Side-chain replacements in a nanobody against Yarrowia profilin

The target is profilin from an unclassified Yarrowia.

Target sequence: MSEIAKALDAMLQDSGELSGAIAMRPDYLCIGARGCAVPKDASHFAEAEKLFDADGCVSIDFKDYLVTLQKGQGVIIGVYRPK

Starting nanobody, numbered sequentially rather than by an antibody scheme: QVKLQQSGGGLVQPGGSLRLSCAASESISRKYVRGWYRQAPGNQRELVATITDGGRIDYADSVKGRFTISRDNAKNTVYLQMNNLEPGDTAVYYCNLKIPLRPGMSAIYWGQGTQVTVSS

Folding the sequences together gives this model.
């Protein structure tokens, strides 16, 4: 939990190109959201579950952002970039 | 998972023709939009043409009457026939696939790009 929050904060601090970040459990329960990301976005991203590629990645055209979802060890991370 | 493989492209004289192809690695049973985009050096990527799963076609004004998008569903392939090419058509051409998930949300896949050069 606190490790997730630190990771999201670090991602936004380290990249000027990211507008937001979200962390989710494999069942798409939001466990952290930063910047333009809001917790309710997680339920929308569940619609993409069957579309992840072999590397555990999918690109989503979402509102005003390009969101990249990446599956990891017990977590799904989404990063938001302006279109 | 779907991958897009492009072919075609190359160097052609003004007034010439080229045909681009974009094969999807599997059939798409969902609603979709497939399209062609292009990006010239120093410019943003711009839409050229789209075709939906239902067959609706749209073109950018700059290519109407010269370019034709089409598809072969048996091969999971879309094509871009480019006629009367002009130097201004020089760009890297990308095909894409959008799969609508919800209003305002789509999964996006891109082909690798192919260079088209129109030069004397």
């Amino acid at each position: 939990m606190s490790e997730i929050a630190k990771a999201l904060d670090a991602m936004l601090q380290d990249s000027g190109e990211l507008s937001g970040a979200i962390a989710m459990r494999p069942d798409y329960l939001c466990i952290g959201a930063r910047g333009c990301a809001v917790p309710k976005d997680a339920s929308h991203f569940a619609e993409a579950e069957k579309l992840f590629d072999a590397d555990g990645c999918v690109s989503i055209d979402f509102k005003d952002y390009l969101v990249t979802l990446q599956k990891g060890q017990g977590v799904i991370i989404g990063v938001y970039r302006p279109k | 998972q779907v991958k897009l493989q492009q072919s075609g492209g190359g160097l052609v004289q003004p007034g010439g023709s080229l045909r681009l192809s974009c094969a999807a690695s599997e059939s798409i049973s969902r609603k979709y939009v497939r399209g062609w985009y292009r990006q010239a050096p120093g410019n943003q990527r711009e839409l050229v043409a789209t075709i939906t799963d239902g067959g609706r076609i749209d073109y950018a004004d700059s290519v109407k009457g010269r370019f034709t998008i089409s598809r072969d569903n048996a091969k999971n392939t879309v094509y871009l026939q480019m006629n009367n090419l002009e130097p201004g058509d020089t760009a890297v051409y990308y095909c894409n696939l959008k799969i609508p998930l919800r209003p305002g949300m789509s999964a996006i896949y891109w082909g690798q790009g192919t260079q088209v050069t129109v030069s004397s």

All structures here are computed, and every outcome rests on a predicted interface rather than a measured affinity.

1. If the nanobody's arginine 102 to asparagine replacement were the only difference from the template (the best design so far), would predicted binding remain the same? Yes, about the same. In the binder's CDR3 loop, Arg102 forms a salt bridge with Glu47 of a target helix and rests against nearby His44, hydrogen bonding to it. The shorter, neutral asparagine only grazes them, so these contacts seem to add little. The template keeps Arg102.

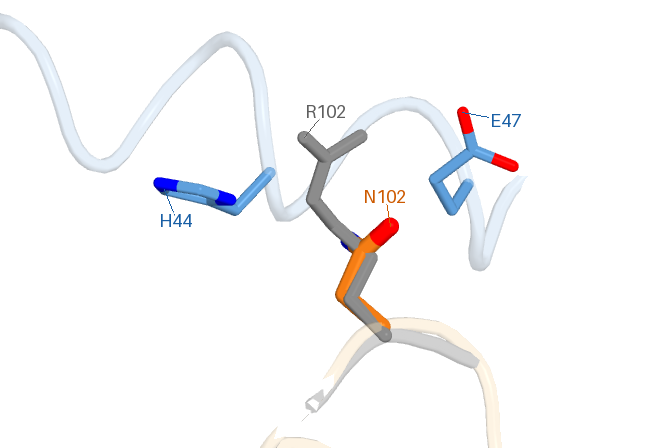
Arginine 102 to asparagine beside target His44 and Glu47, with the old side chain gray, the new one orange and target residues blue. Dashes in these pictures mark polar contacts in a single prediction; the text goes by what most predictions agree on, which may be fewer bonds.

2. Does predicted binding rise after changing methionine 105 to leucine? No, it falls sharply. The binder's Met105, also in CDR3, nestles among the target's helical His44 and Phe45 and its strand residues Ile60 and Phe62. With leucine, the model finds no reliable placement for the binder. Both side chains are hydrophobic, so this pocket may need methionine's slender, unbranched shape. Met105 stays.

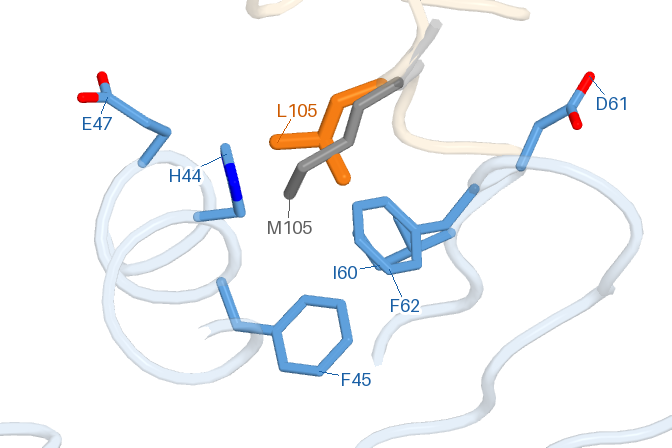
Methionine 105 to leucine among target His44, Phe45, Glu47, Ile60, Asp61 and Phe62.

3. After changing serine 106 to glutamate in CDR3, does predicted binding go down? Yes, a long way. The binder's Ser106 makes a backbone-to-backbone hydrogen bond with Asp61 on a target strand. Glutamate preserves it but presses a negative charge against that aspartate, a likely source of repulsion. The salt bridge from binder Lys98 to Asp61 disappears, as does the backbone bond from binder Gly104 to target Lys63. The template is unchanged.

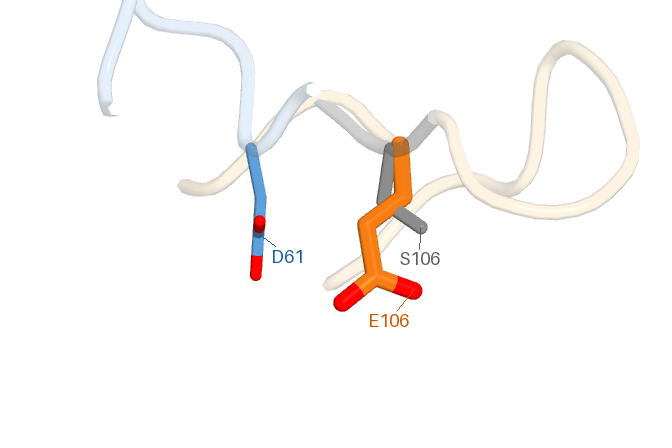
Serine 106 to glutamate next to target Asp61.

4. Would the methionine 105 to phenylalanine variant bind more weakly than the template, or more strongly? Much more weakly, the prediction says. An aromatic ring might seem a natural partner for the target's Phe45 and Phe62, yet the binder no longer docks convincingly. A rigid ring probably cannot follow the space that flexible methionine fills, and Met105 is retained.

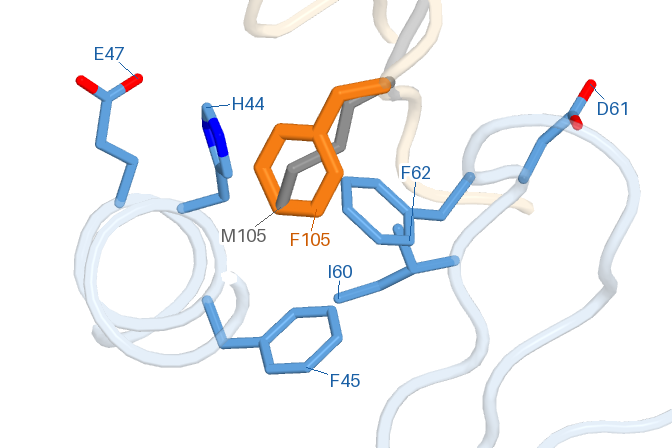
Methionine 105 to phenylalanine among target His44, Phe45, Glu47, Ile60, Asp61 and Phe62.

5. If leucine 101 to tryptophan and serine 106 to tyrosine were the only differences from the template, would predicted binding remain the same? No, it would drop steeply. The binder's Leu101, in CDR3, lies against Glu47, Ala48 and Leu51 of the target helix, while Ser106 pairs with the target strand. With both enlarged, the modelled arrangement becomes uncertain. Crowding is plausible, but neither replacement can be singled out, and neither is kept.

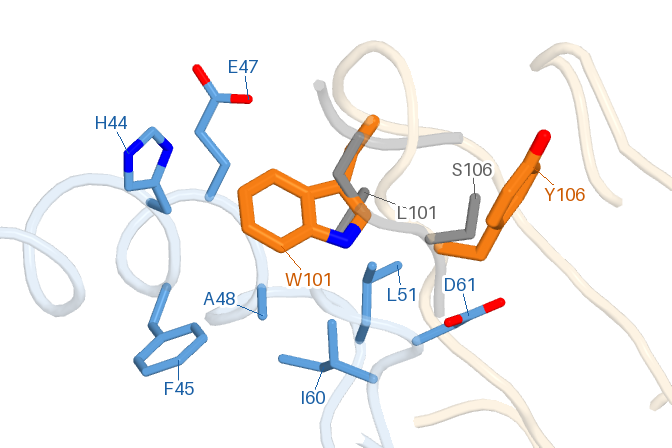
Leucine 101 to tryptophan and serine 106 to tyrosine, with target His44, Phe45, Glu47, Ala48, Leu51, Ile60 and Asp61.

6. Does predicted binding rise after changing lysine 98 to arginine in CDR3? Yes, it rises. The binder's lysine already forms a salt bridge with target Asp61. Arginine maintains it and also lies snugly against the aspartate. Its broad, flat guanidinium group may engage the carboxylate better than lysine's single amino group. This variant becomes the template.

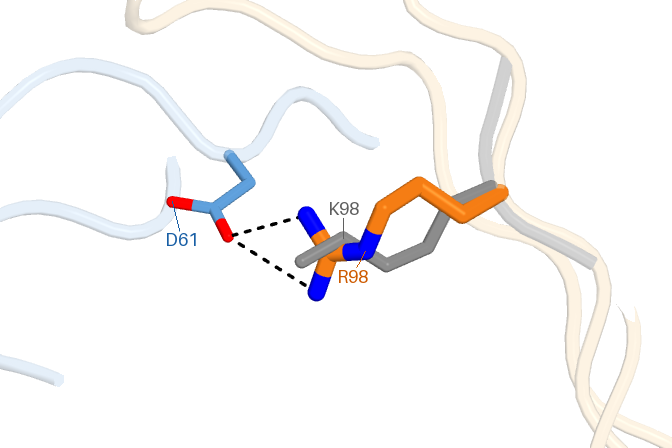
Lysine 98 to arginine beside target Asp61.

7. After changing arginine 98 to asparagine, does predicted binding go down? Yes, it does. Asparagine has neither arginine's charge nor its reach, and it makes no lasting contact with the target. Losing the salt bridge and close fit at target Asp61 is the likely cost, so Arg98 remains.

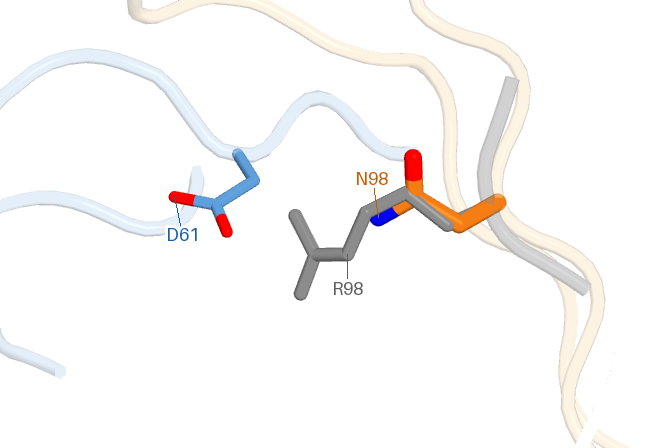
Arginine 98 to asparagine near target Asp61.

8. Would the arginine 98 to aspartate variant bind more weakly than the template, or more strongly? It is expected to bind far more weakly. A negative charge now sits near target Asp61 in place of the salt bridge, and binder Ile99 loses touch with target Leu51. Turning attraction into repulsion would explain why this fares worse than neutral asparagine. The template keeps arginine.

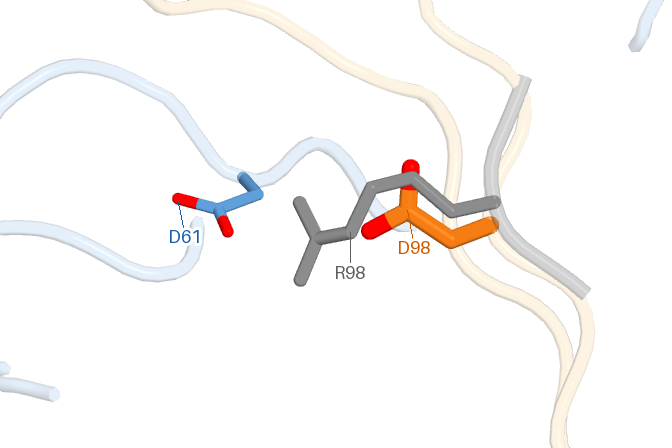
Arginine 98 to aspartate near target Asp61.

9. If leucine 101 to isoleucine were the only difference from the template, would predicted binding remain the same? No, it would increase. Both side chains lie against the target's Glu47, Ala48 and Leu51, so the contacts alone do not explain the gain. Isoleucine branches closer to the backbone, which might steady the loop or suit the helix surface. Ile101 joins Arg98 in the template.

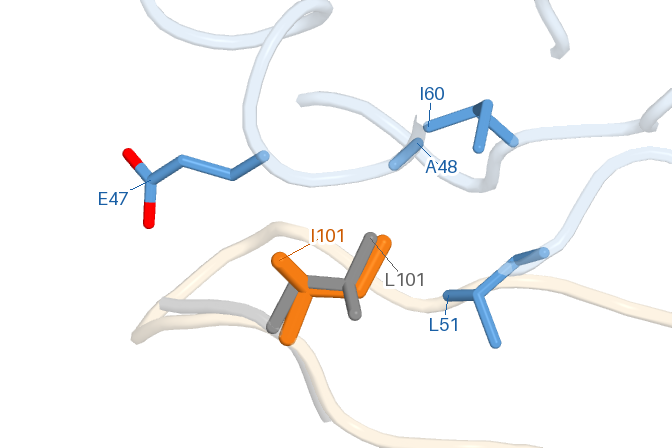
Leucine 101 to isoleucine with target Glu47, Ala48, Leu51 and Ile60.

10. Does predicted binding rise after changing isoleucine 108 to asparagine in CDR3? No, it falls a great deal. The binder's Ile108 pairs its backbone with that of target Ser59 and leans its side chain on Asp61. Asparagine keeps the pairing and hydrogen bonds to Asp61 instead, while the salt bridge from binder Arg98 is lost. The new bond seems a poor exchange for nonpolar contact and a charge pair. Ile108 stays.

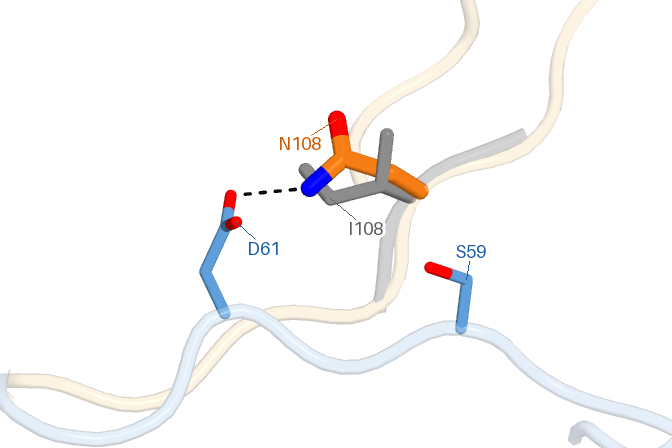
Isoleucine 108 to asparagine beside target Ser59 and Asp61.

11. After changing methionine 105 to lysine and tyrosine 109 to isoleucine, does predicted binding go down? Yes, sharply, and no dependable binding geometry emerges. Lysine would bring a charge into the largely hydrophobic pocket that Met105 occupies. Isoleucine lacks the hydroxyl of the binder's Tyr109, a CDR3 residue that hydrogen bonds to the backbone of target Leu51. Either could be responsible, and both are discarded.

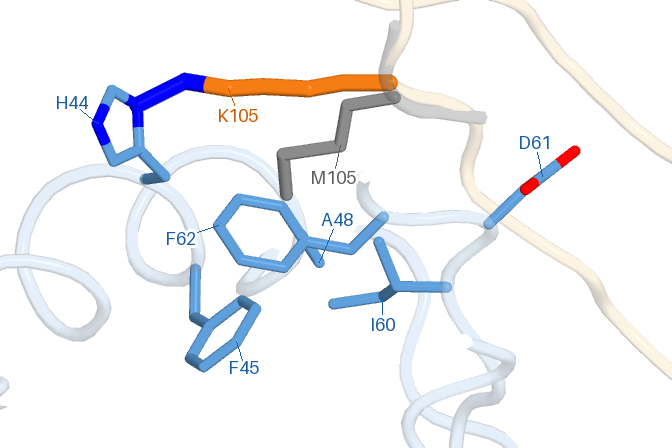
Methionine 105 to lysine among target His44, Phe45, Ala48, Ile60, Asp61 and Phe62.

12. Would the arginine 98 to lysine variant bind more weakly than the template, or more strongly? More weakly, by prediction. Lysine still bridges to target Asp61, although binder Ile99 slips away from target Leu51. With Ile101 now present, the preference matches that in variant 6, suggesting that the shape of the charged group matters as well as its sign. Arg98 is retained.

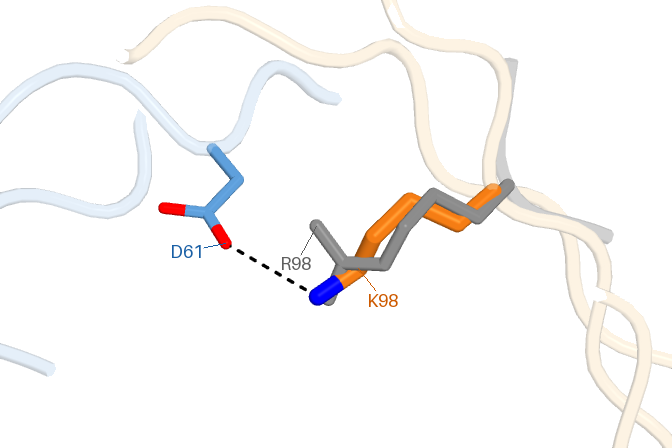
Arginine 98 to lysine beside target Asp61.

13. If alanine 107 to asparagine in CDR3 were the only difference from the template, would predicted binding remain the same? No, it would decrease greatly. The binder's Ala107 touches target Leu51. Asparagine does too, adding a hydrogen bond to the backbone of target Ser59, while binder Arg98 and Ile108 settle against Asp61 and Ser59, respectively. On the helix side, however, the binder's Ile99 leaves Leu51, Ile101 leaves Ala48, and Tyr109 loses its bond to Leu51. The larger, polar side chain may pry the loop off the helix. Ala107 stays.

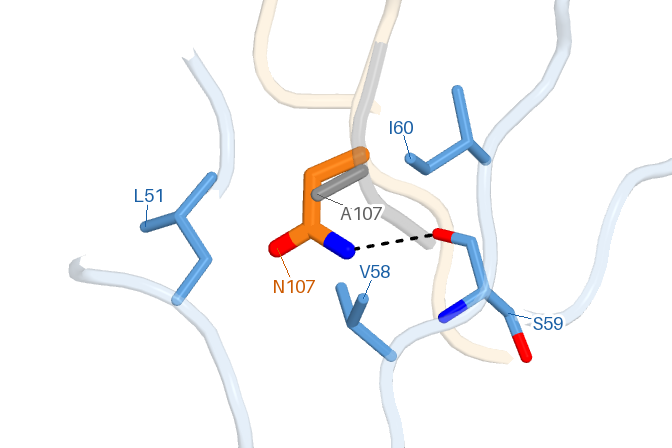
Alanine 107 to asparagine with target Leu51, Val58, Ser59 and Ile60.

14. Does predicted binding rise after changing isoleucine 99 to glutamine in CDR3? No, it drops markedly. The binder's Ile99 makes a hydrophobic contact with target Leu51, whereas glutamine finds no consistent partner on the target. A polar amide suits a leucine surface poorly, and isoleucine may also help hold the loop's shape. The template is unchanged.

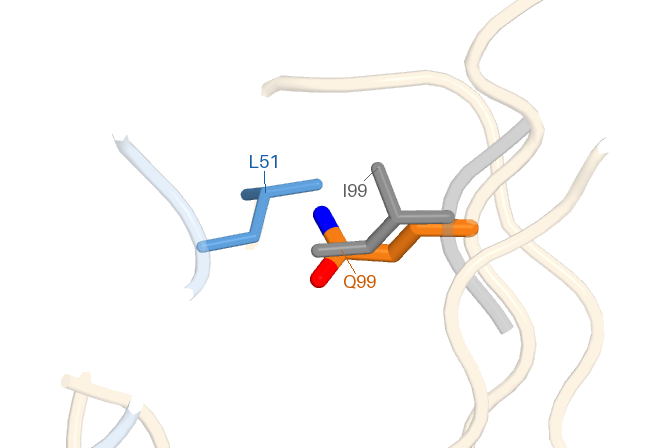
Isoleucine 99 to glutamine near target Leu51.

15. After changing serine 106 to phenylalanine, does predicted binding go down? Yes, it declines. The backbone bond to target Asp61 survives, and binder Arg98 rests closer against that residue, but the ring gains no contact of its own. Meanwhile, binder Gly104 loses its backbone bond to target Lys63, suggesting that the bulk disturbs the neighboring stretch of loop. Ser106 remains.

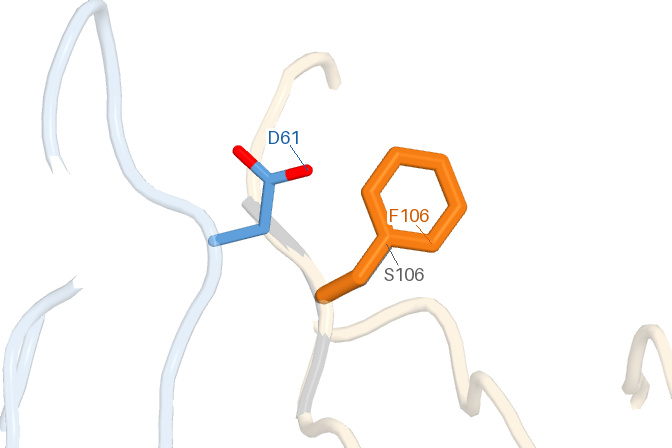
Serine 106 to phenylalanine next to target Asp61.

16. Would a variant with glycine 104 to tryptophan and isoleucine 108 to leucine bind more weakly than the template, or more strongly? More strongly, according to the model. The binder's Gly104, in CDR3, offers only its backbone bond to Lys63 in a target loop. Tryptophan preserves this and spreads its ring over target His44, Phe62 and Lys63. Leu108 repeats isoleucine's contacts with target Ser59 and Asp61, while binder Ile99 loses contact with Leu51. The added ring surface is a plausible reason for the gain, but neither replacement is tested alone. Both enter the template.

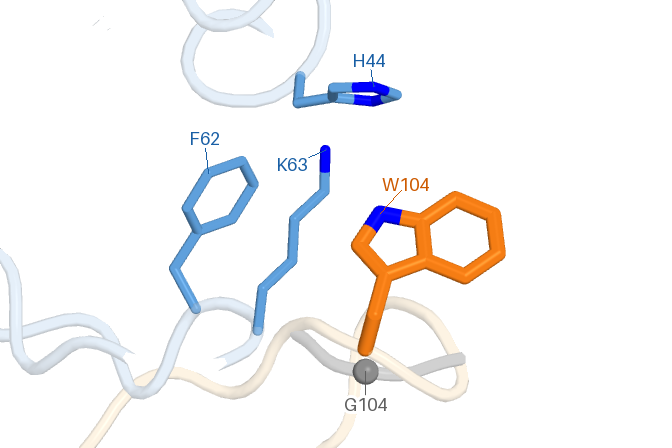
Glycine 104 to tryptophan with target His44, Phe62 and Lys63.

17. If arginine 98 to methionine and serine 106 to leucine were the only differences from the template, would predicted binding remain the same? No, it would be much weaker. Uncharged methionine gives up the salt bridge to target Asp61 and holds no stable contact. Leu106 keeps the backbone bond and leans on Asp61 but cannot pair with its charge. The binder's Ile99 and Leu108 gain contact with target Leu51 and Ser59, while its Trp104 and Ala107 part from His44 and Leu51. Both replacements may contribute, and neither is adopted.

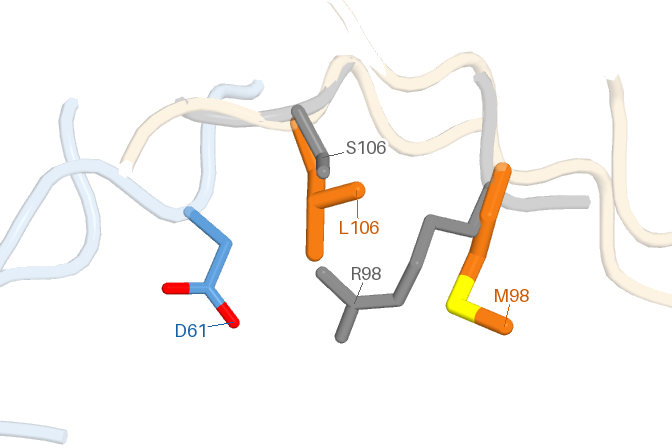
Arginine 98 to methionine and serine 106 to leucine around target Asp61.

18. Does predicted binding rise after changing tryptophan 104 to histidine and serine 106 to arginine? No, it falls. The smaller histidine keeps its backbone bond and contact with target Lys63 but misses His44 and Phe62. Arg106 adds a salt bridge to target Asp61, yet also approaches the target's positive Lys83. Binder Arg102 regains its hold on His44, and Ala107 leaves Leu51. Lost ring surface, repulsion or both could outweigh the gains. The template stands.

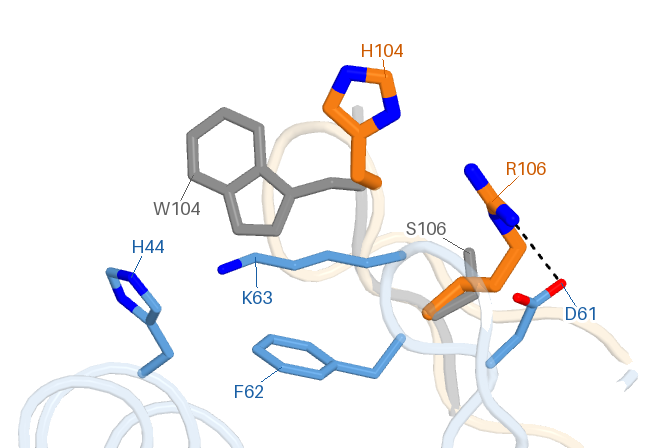
Tryptophan 104 to histidine and serine 106 to arginine, with target His44, Asp61, Phe62 and Lys63.

19. After changing serine 106 to asparagine and leucine 108 to glutamine, does predicted binding go down? Yes, it weakens. Both positions keep their backbone bonds to the target strand. Gln108 still lies against target Asp61 and adds a hydrogen bond to it, and binder Ile99 returns to target Leu51. These contacts do not account for the decline, though stripping water from the new amides may carry a cost. Neither replacement is kept.

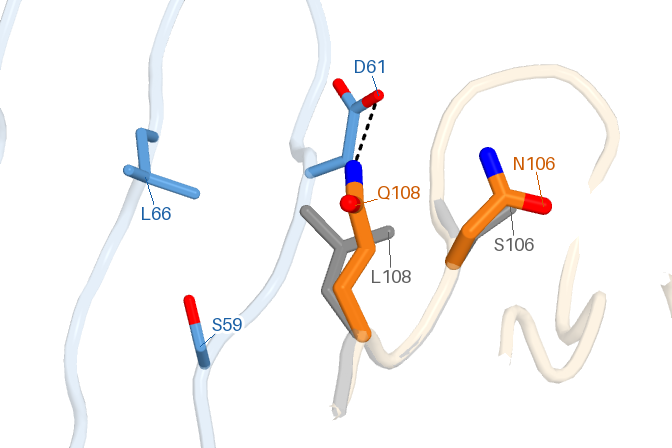
Serine 106 to asparagine and leucine 108 to glutamine, with target Ser59, Asp61 and Leu66.

The best design overall is variant 16, which carries lysine 98 to arginine, leucine 101 to isoleucine, glycine 104 to tryptophan and isoleucine 108 to leucine. Its interface is modelled with confidence, and it is predicted to bind far better than the starting nanobody.

Final sequence: QVKLQQSGGGLVQPGGSLRLSCAASESISRKYVRGWYRQAPGNQRELVATITDGGRIDYADSVKGRFTISRDNAKNTVYLQMNNLEPGDTAVYYCNLRIPIRPWMSALYWGQGTQVTVSS

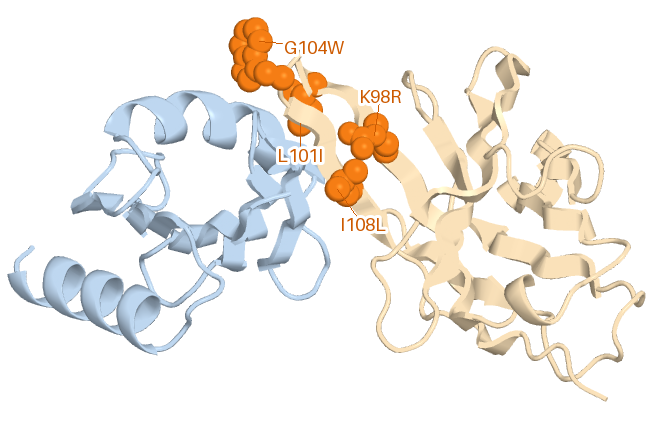
The final complex, with the target pale blue, the binder pale orange and side chains that differ from the start shown as orange spheres.

The predictions favor a CDR3 whose backbone pairs with target Ser59, Asp61 and Lys63 through binder positions 108, 106 and 104. They favor methionine at 105 for the pocket between the target's helix and strand, and arginine at 98 opposite Asp61. For the helix around Ala48 and Leu51, they prefer isoleucine at binder position 101 and a small alanine at 107, with Ile99 retained nearby. Tryptophan at 104 and leucine at 108 are favored as a pair. Binder Tyr109 bonds to the backbone of Leu51, and framework Gln1 to that of target Asp53 and Ala54, though neither is tested alone. Position 102 accepts asparagine about as well as arginine.

The predictions disfavor negative charge near target Asp61, branched or aromatic substitutes for the binder's Met105, and polar amides at 99, 107 or 108. Every variant that enlarges the binder's Ser106 also fares worse. On this target, an extra hydrogen bond is not expected to help if it comes at the cost of the loop's existing fit.